# A minibinder against a cupin type-2 domain-containing protein

The binder covered a surface near the C-terminus of its target, a cupin type-2 domain-containing protein: a helix, the extended stretch that follows it, and a neighbouring strand and loops. Nothing was measured here, and all structures and outcomes were computed predictions.

Target sequence: MSATNQPSVVGPEEGESVHLGGTRIRILEDGSTTDHRLGIGEITIAPHTEGPPQHRHAQHDEGFYVVSGTVRFTVGETTYEAPAGTLAMIPPGAPHTFANPGDEPAVLLNTFTPDLYVQYFRDLRDMIAEGRKVTPEATVAVMSRYATVPATDFA

Starting binder, 91 residues: HLTRQERYDITLEEFKELEAEFLEFYENTREDVAEDESLTEQEAADKFELLDAAYEHFENAYESVEENGDEVARIAARDLFRYLQKRLANR

Predicted structure:
Amino acid sequence: MSATNQPSVVGPEEGESVHLGGTRIRILEDGSTTDHRLGIGEITIAPHTEGPPQHRHAQHDEGFYVVSGTVRFTVGETTYEAPAGTLAMIPPGAPHTFANPGDEPAVLLNTFTPDLYVQYFRDLRDMIAEGRKVTPEATVAVMSRYATVPATDFA
Amino acid sequence: HLTRQERYDITLEEFKELEAEFLEFYENTREDVAEDESLTEQEAADKFELLDAAYEHFENAYESVEENGDEVARIAARDLFRYLQKRLANR
Repeated sequence: MSATNQPSVVGPEEGESVHLGGTRIRILEDGSTTDHRLGIGEITIAPHTEGPPQHRHAQHDEGFYVVSGTVRFTVGETTYEAPAGTLAMIPPGAPHTFANPGDEPAVLLNTFTPDLYVQYFRDLRDMIAEGRKVTPEATVAVMSRYATVPATDFA
Repeated sequence: HLTRQERYDITLEEFKELEAEFLEFYENTREDVAEDESLTEQEAADKFELLDAAYEHFENAYESVEENGDEVARIAARDLFRYLQKRLANR
């Protein structure tokens, strides 16, 4: 398959942005230039902002590199306080979520191999733009399109 | 006593039993949602979408290309089913 030989360069003021409550996702690579092998986003989490309920991905690895601030990762029953410079690699099947309980914004570089889940953020944005409430049920329905489900097997 | 590490193993035998339980739940719950006059049209539609999504997850778990069975796909189907049991059980 022929791929473009031109590099994709996304500057700090570029990239499609999706706003979901206290979280902003700047899409840096939606997979279209990587033949869907890799998706990349930048997540900015406002202070005192919880993430989604714990979930697991059936078909991709997800990386979170803390660029600035401190992020709290929860993997099953284990919680990690992750300062800048930390990488959390989440393999398929692993339950996880993240939050920013602190007083400063946190920034994560977020990777998906393959790029499947990038479209989830766009679907949620579109739901909001159509005037729909982002309820737990609606969110889970959208997640399920991208091989992602709530992690309900913890006691 | 097992640790509380991430667990996503489910055997094929366990999965077949779970699927049978799910199919009964699916049929009963679709009927309950259809008859529940307390739900808005959107609330009912969201619940139907979730039920159908769970059905697709069970189908896909059998259609996995991996010969050893895709344990992660089976666990995902289980987790969505258990989520629905918590959220859609009529009370």

Binder helix 3 lay along the target helix that carries Glu137, Val140 and Ala141. Binder helix 4 ran from target Arg56 across the stretch from Val149 to Asp153. Each variant was made from, and compared with, the best design so far, called the baseline.

## Helix 4 and the target's C-terminal stretch

Ala76→Met with Leu80→Tyr was likely a wash. Both original side chains rested on target Val149. Met76 also reached target Arg56, His57 and Ala58, while Tyr80 added contact with target Val140 and a hydrogen bond to Ser144. Elsewhere, contacts came and went, with binder His57 losing its hydrogen bond to the backbone of target Ser144. The gains and losses may have cancelled, and neither swap was kept.

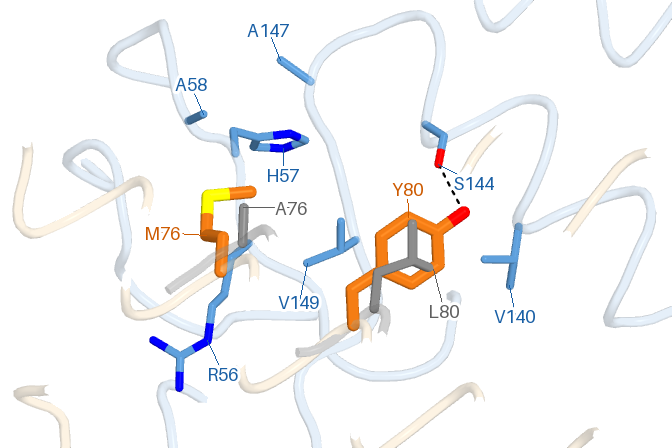
Ala76→Met and Leu80→Tyr near target Arg56, Ser144 and Val149, with old side chains in gray, new ones in orange and target residues in blue. Here and below, any dashes link polar atoms that lie close in one sampled model; some don't hold up in repeat predictions, and the text doesn't count them.

The Asp79→Ile variant, modelled with the target, was seemingly a far weaker binder. Asp79 had formed a salt bridge with target Arg56 and a backbone hydrogen bond with target Thr152, although it sat near the like charge of target Asp153. With isoleucine there, the binder could not be placed reliably. A branched hydrocarbon cannot pair with arginine's charge, and this polar patch probably needed a polar partner. Asp79 stayed.

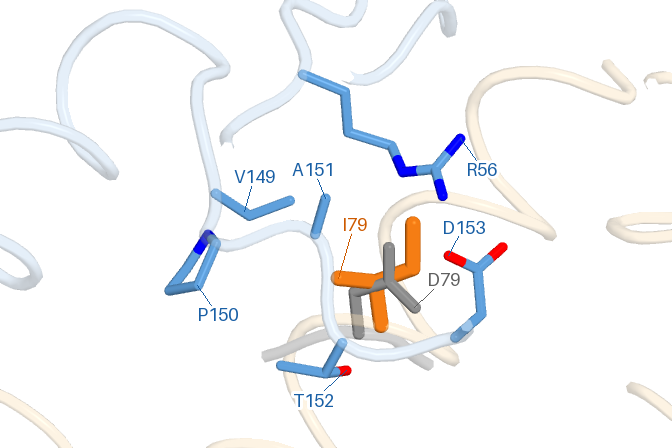
Asp79→Ile, laid onto the baseline's pose, with target Arg56, Thr152 and Asp153.

The complex bearing Tyr83→Phe was likely tighter than the baseline's. Tyr83 had lain against target Val140 and Pro150, and Phe83 kept those contacts while also meeting target Pro136 and Glu137. Removing the hydroxyl perhaps let the ring settle better into this largely nonpolar patch. Binder His57 lost its hydrogen bond to target Ser144, but the variant still became the baseline.

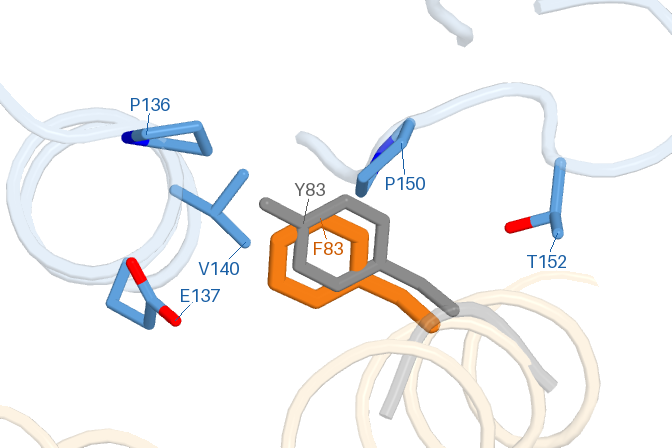
Tyr83→Phe among target Pro136, Glu137, Val140 and Pro150.

Arg78→Lys with Phe83→Asn was likely a large setback, and no dependable pose emerged. Arg78 had sat close to the like charge of target Arg56, and lysine preserved that charge. Asparagine, however, put a small polar group where a ring had covered target Pro136, Val140 and Pro150. Losing the ring seemed the likelier cause, though the swaps were not tried separately. Both were dropped.

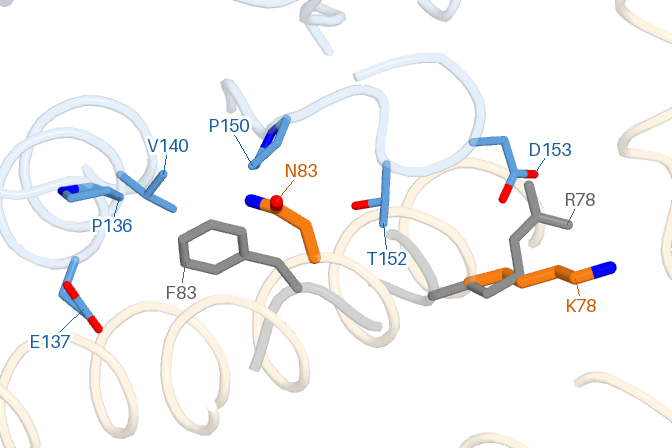
Phe83→Asn and Arg78→Lys, laid onto the baseline's pose, with target Pro136, Val140, Pro150 and Asp153.

Modelled in complex, the variant with Ala53→His and Asp79→Leu appeared to bind far more weakly, and its placement was uncertain. Ala53, on helix 3, had only grazed target Ser144, and histidine may have been too bulky there. Leucine, like isoleucine before it, removed the charge that paired with target Arg56. This fitted a need for polarity at binder position 79, but either swap could have contributed. The baseline stood.

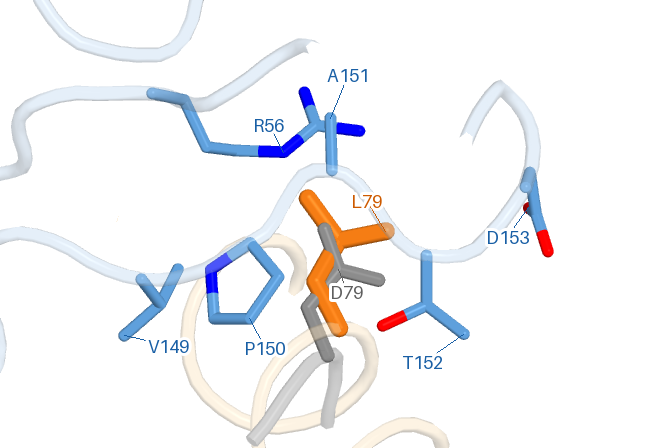
Asp79→Leu, laid onto the baseline's pose, beside target Arg56, Thr152 and Asp153.

## Charged contacts along helices 3 and 4

With Gln5→Met and Asp46→Tyr, the complex was likely much looser than the baseline's. Position 5, on binder helix 1, made no lasting contact with the target in either form. Asp46 had formed a salt bridge with target Arg132 and touched Ala138. Tyr46 still met both and hydrogen-bonded to the arginine, while binder Arg7 gained a salt bridge to target Glu77. The lost charge at position 46 may have mattered, but the contacts did not explain so large a drop. Neither swap was retained.

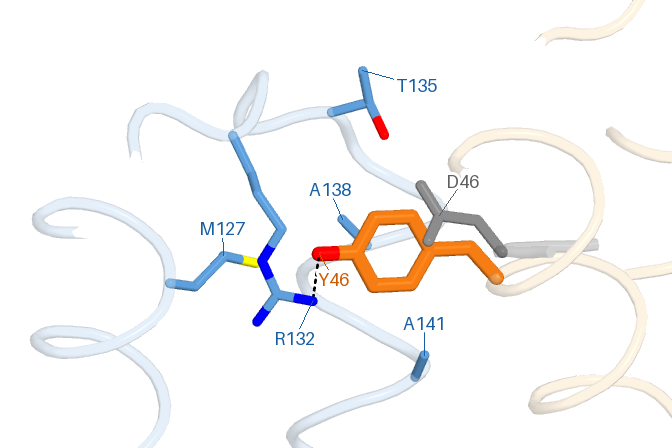
Asp46→Tyr near target Arg132, Thr135 and Ala138.

Lys47→Arg with Asp79→Ser was likely an improvement. In the baseline, Lys47 only brushed target Glu137, whereas Arg47 formed a salt bridge with it. Ser79 gave up the salt bridge to target Arg56 and the backbone bond with Thr152, but hydrogen-bonded to target Arg56 and Asp153. Unlike isoleucine or leucine, serine kept the site polar, and it may also have eased repulsion from Asp153. The credit could not be divided, and both swaps entered the baseline.

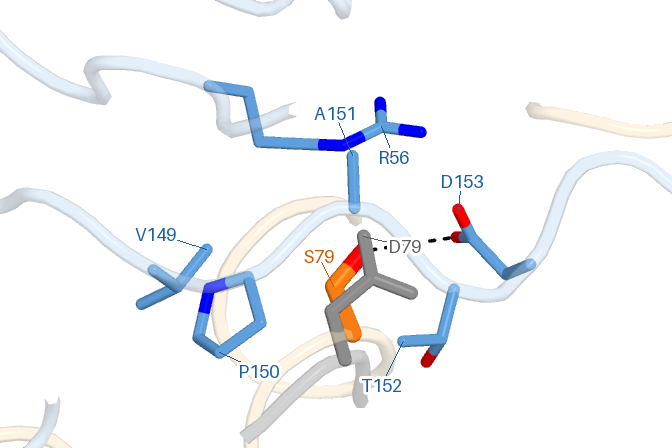
Asp79→Ser with target Arg56, Thr152 and Asp153.

The variant combining His57→Phe and Ser79→Asp was seemingly a stronger binder in the model. Binder His57, on helix 3, had scarcely reached target Ser144 and Val149, but Phe57 lay against both and against Ala147, a shallow surface suited to a nonpolar ring. The restored Asp79 recovered its salt bridge to target Arg56 and its backbone hydrogen bond with Thr152. Both swaps were carried forward, although this pairing could not show whether aspartate itself outdid serine.

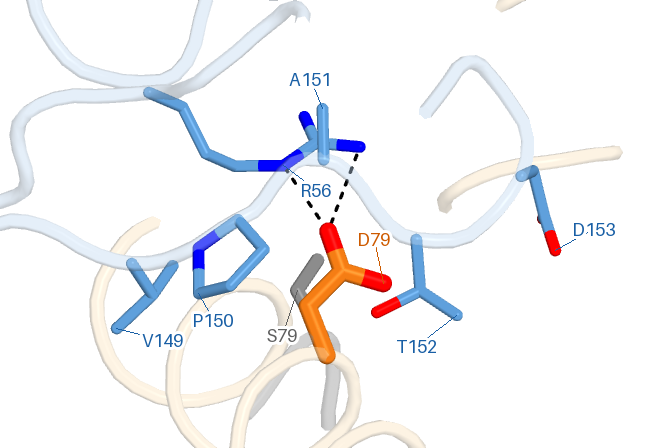
Ser79→Asp beside target Arg56, Thr152 and Asp153.

## Helix 1 and the C-terminal parts of helices 3 and 4

The complex carrying Tyr62→Arg was likely no different from the baseline's. Neither side chain at this helix 3 position steadily engaged the target, which probably explained why exchanging a ring for a positive charge mattered so little. Tyr62 remained.

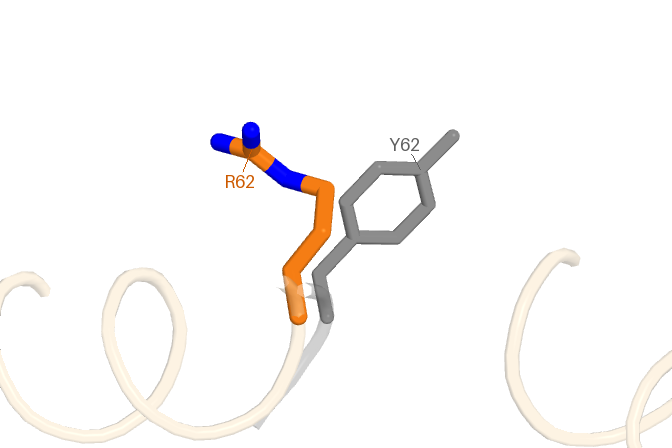
Tyr62→Arg, with no target residue near enough to be drawn.

Arg7→Met with Tyr8→Phe was predicted to make little difference. On helix 1, Arg7 had formed a salt bridge with target Asp153, and Tyr8 had leaned on target Phe154. Met7 only skimmed target Arg56 and Pro95, and Phe8 had no consistent partner. Since the old contacts vanished at no apparent cost, helix 1 seemed to contribute little. The baseline was unchanged.

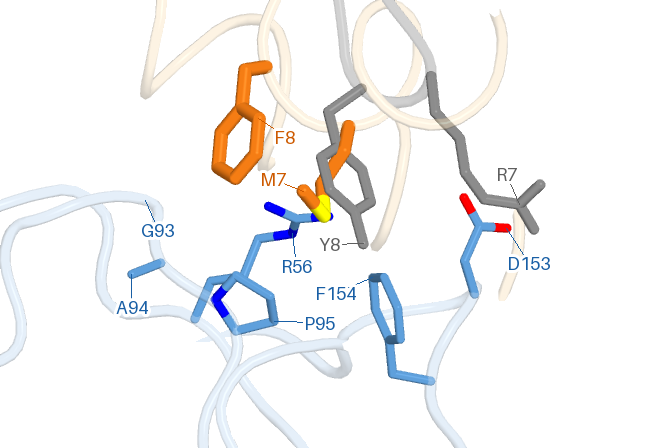
Tyr8→Phe and Arg7→Met near target Arg56, Pro95, Asp153 and Phe154.

As modelled, the variant with Phe83→Trp and Arg87→Glu looked like a weaker binder. Trp83 kept the ring contacts with target Pro136, Val140 and Pro150 and extended to Thr152, which binder Arg82 no longer touched. Arg87 had rested on target Pro136 and formed a salt bridge with Glu137, whereas Glu87 set a negative charge against that same glutamate. Repulsion was a plausible cause, though the larger ring could not be cleared. Both swaps were discarded.

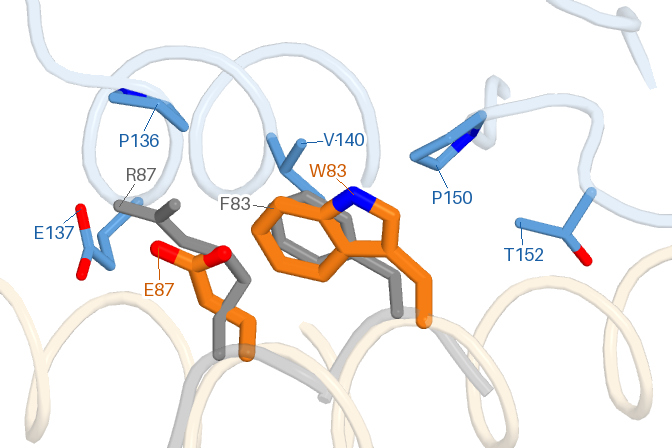
Phe83→Trp and Arg87→Glu with target Pro136, Glu137, Val140 and Pro150.

## Helix 3 along the target helix

The complex with Phe57→Leu was likely looser than the baseline's. Where the ring had covered target Ser144, Ala147 and Val149, leucine made only glancing contact with Val149. Farther along the helix, binder Glu49 lost a salt bridge to target Arg132. This lone swap suggested that being nonpolar was not enough, and that the ring's reach and flat face mattered. Phe57 was retained.

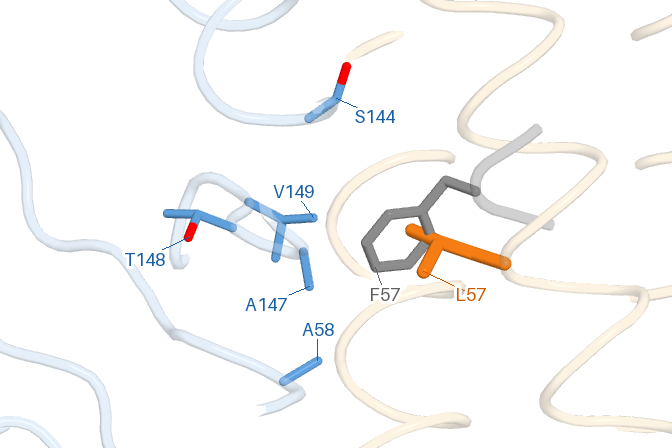
Phe57→Leu near target Ser144, Ala147 and Val149.

Phe57→Asp with Leu88→Tyr was likely a major step backward. Asp57 held none of the ring's contacts, and binder Leu80 came away from target Val149. Leu88, on helix 4, had hardly met target Glu137, and Tyr88 found no stable partner. A short, charged side chain probably suited the patch around target Ala147 even less than leucine had, although Tyr88 may have shared the blame. Neither swap went forward.

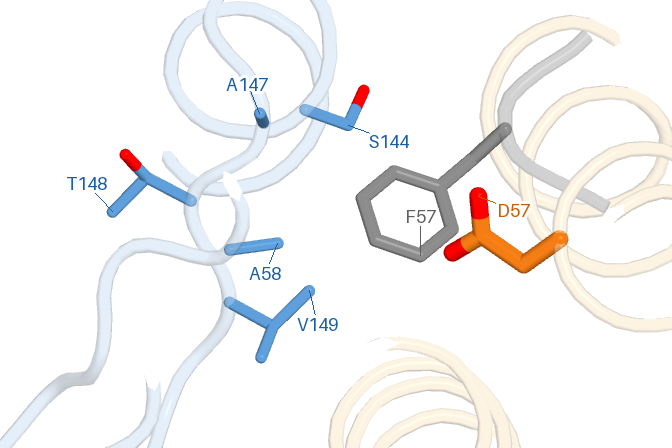
Phe57→Asp with target Ser144, Ala147 and Val149.

The variant with Glu49→Ala and Leu50→Ala was predicted to bind more weakly. Glu49 had made salt bridges to target Arg132 and Arg145, and Leu50 had nestled against target Glu137, Val140 and Ala141. Both alanines fell almost out of reach of the target helix. Charge pairing and nonpolar contact were lost together, so their shares were unknown, and the baseline held.

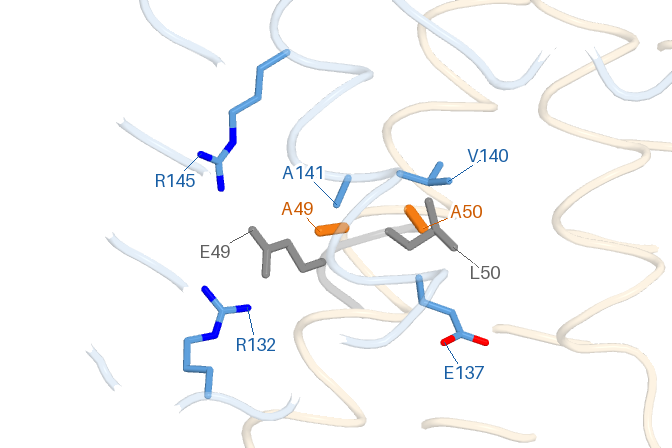
Leu50→Ala and Glu49→Ala with target Arg132, Glu137, Ala141 and Arg145.

The complex bearing Arg4→Pro and Leu50→Phe was likely less tight than the baseline's. Arg4 had lightly touched target Glu77 and Phe154, and Pro4 kept neither contact. Phe50 met the same target residues as leucine, but neighbouring Glu49 lost contact with target Ala141. The ring may have crowded that spot, or proline may have disturbed helix 1; the contacts did not settle it. Both swaps were left behind.

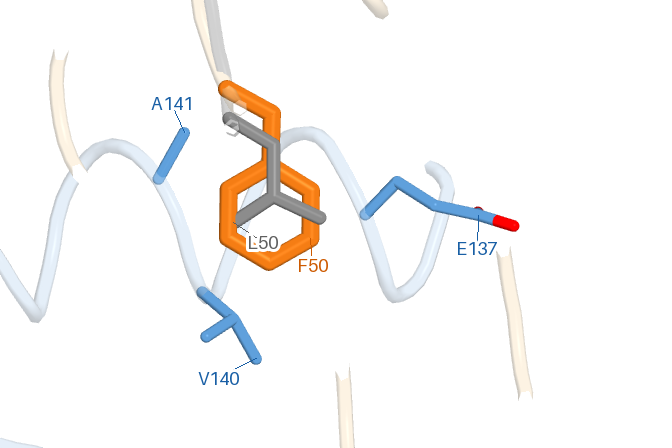
Leu50→Phe against target Glu137, Val140 and Ala141.

## The whole interface

The best design carried Lys47→Arg, His57→Phe and Tyr83→Phe, with Asp79 back as it began. It was predicted to be far better than the starting binder, and its interface was modelled with confidence.

Final binder sequence: HLTRQERYDITLEEFKELEAEFLEFYENTREDVAEDESLTEQEAADRFELLDAAYEFFENAYESVEENGDEVARIAARDLFRFLQKRLANR

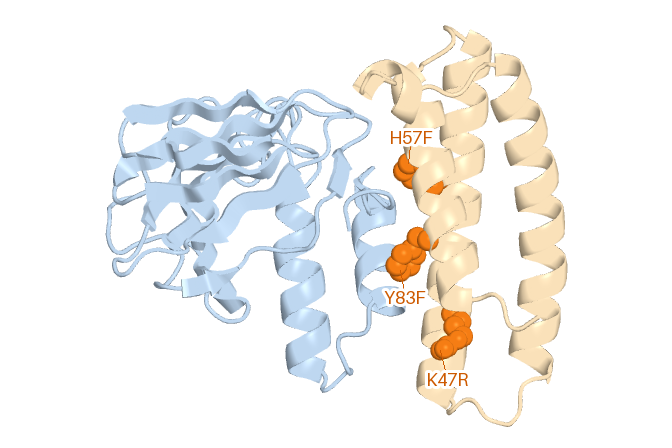
The whole final complex, with the target in pale blue, the binder in pale orange and the side chains that differ from the start as orange spheres.

The predictions favored an interface carried by binder helices 3 and 4. Phenylalanine suited position 57, over target Ser144, Ala147 and Val149, and position 83, among target Pro136, Val140 and Pro150. Position 79 called for a polar partner for target Arg56, either aspartate or serine. On the weaker evidence of paired swaps, the predictions also favored Leu50 against the target helix, acidic Asp46 and Glu49 facing the target's Arg132 and Arg145 patch, and arginines at positions 47 and 87 near target Glu137, though only Arg87 held that salt bridge in the final model.

They disfavored a nonpolar side chain at binder position 79 and loss of the ring at 57. Variants that put asparagine at 83, reversed the charge at 87, or trimmed 49 and 50 to alanine also fared worse. Larger side chains at 76 and 80, and the swaps at 7, 8 and 62, brought no predicted gain.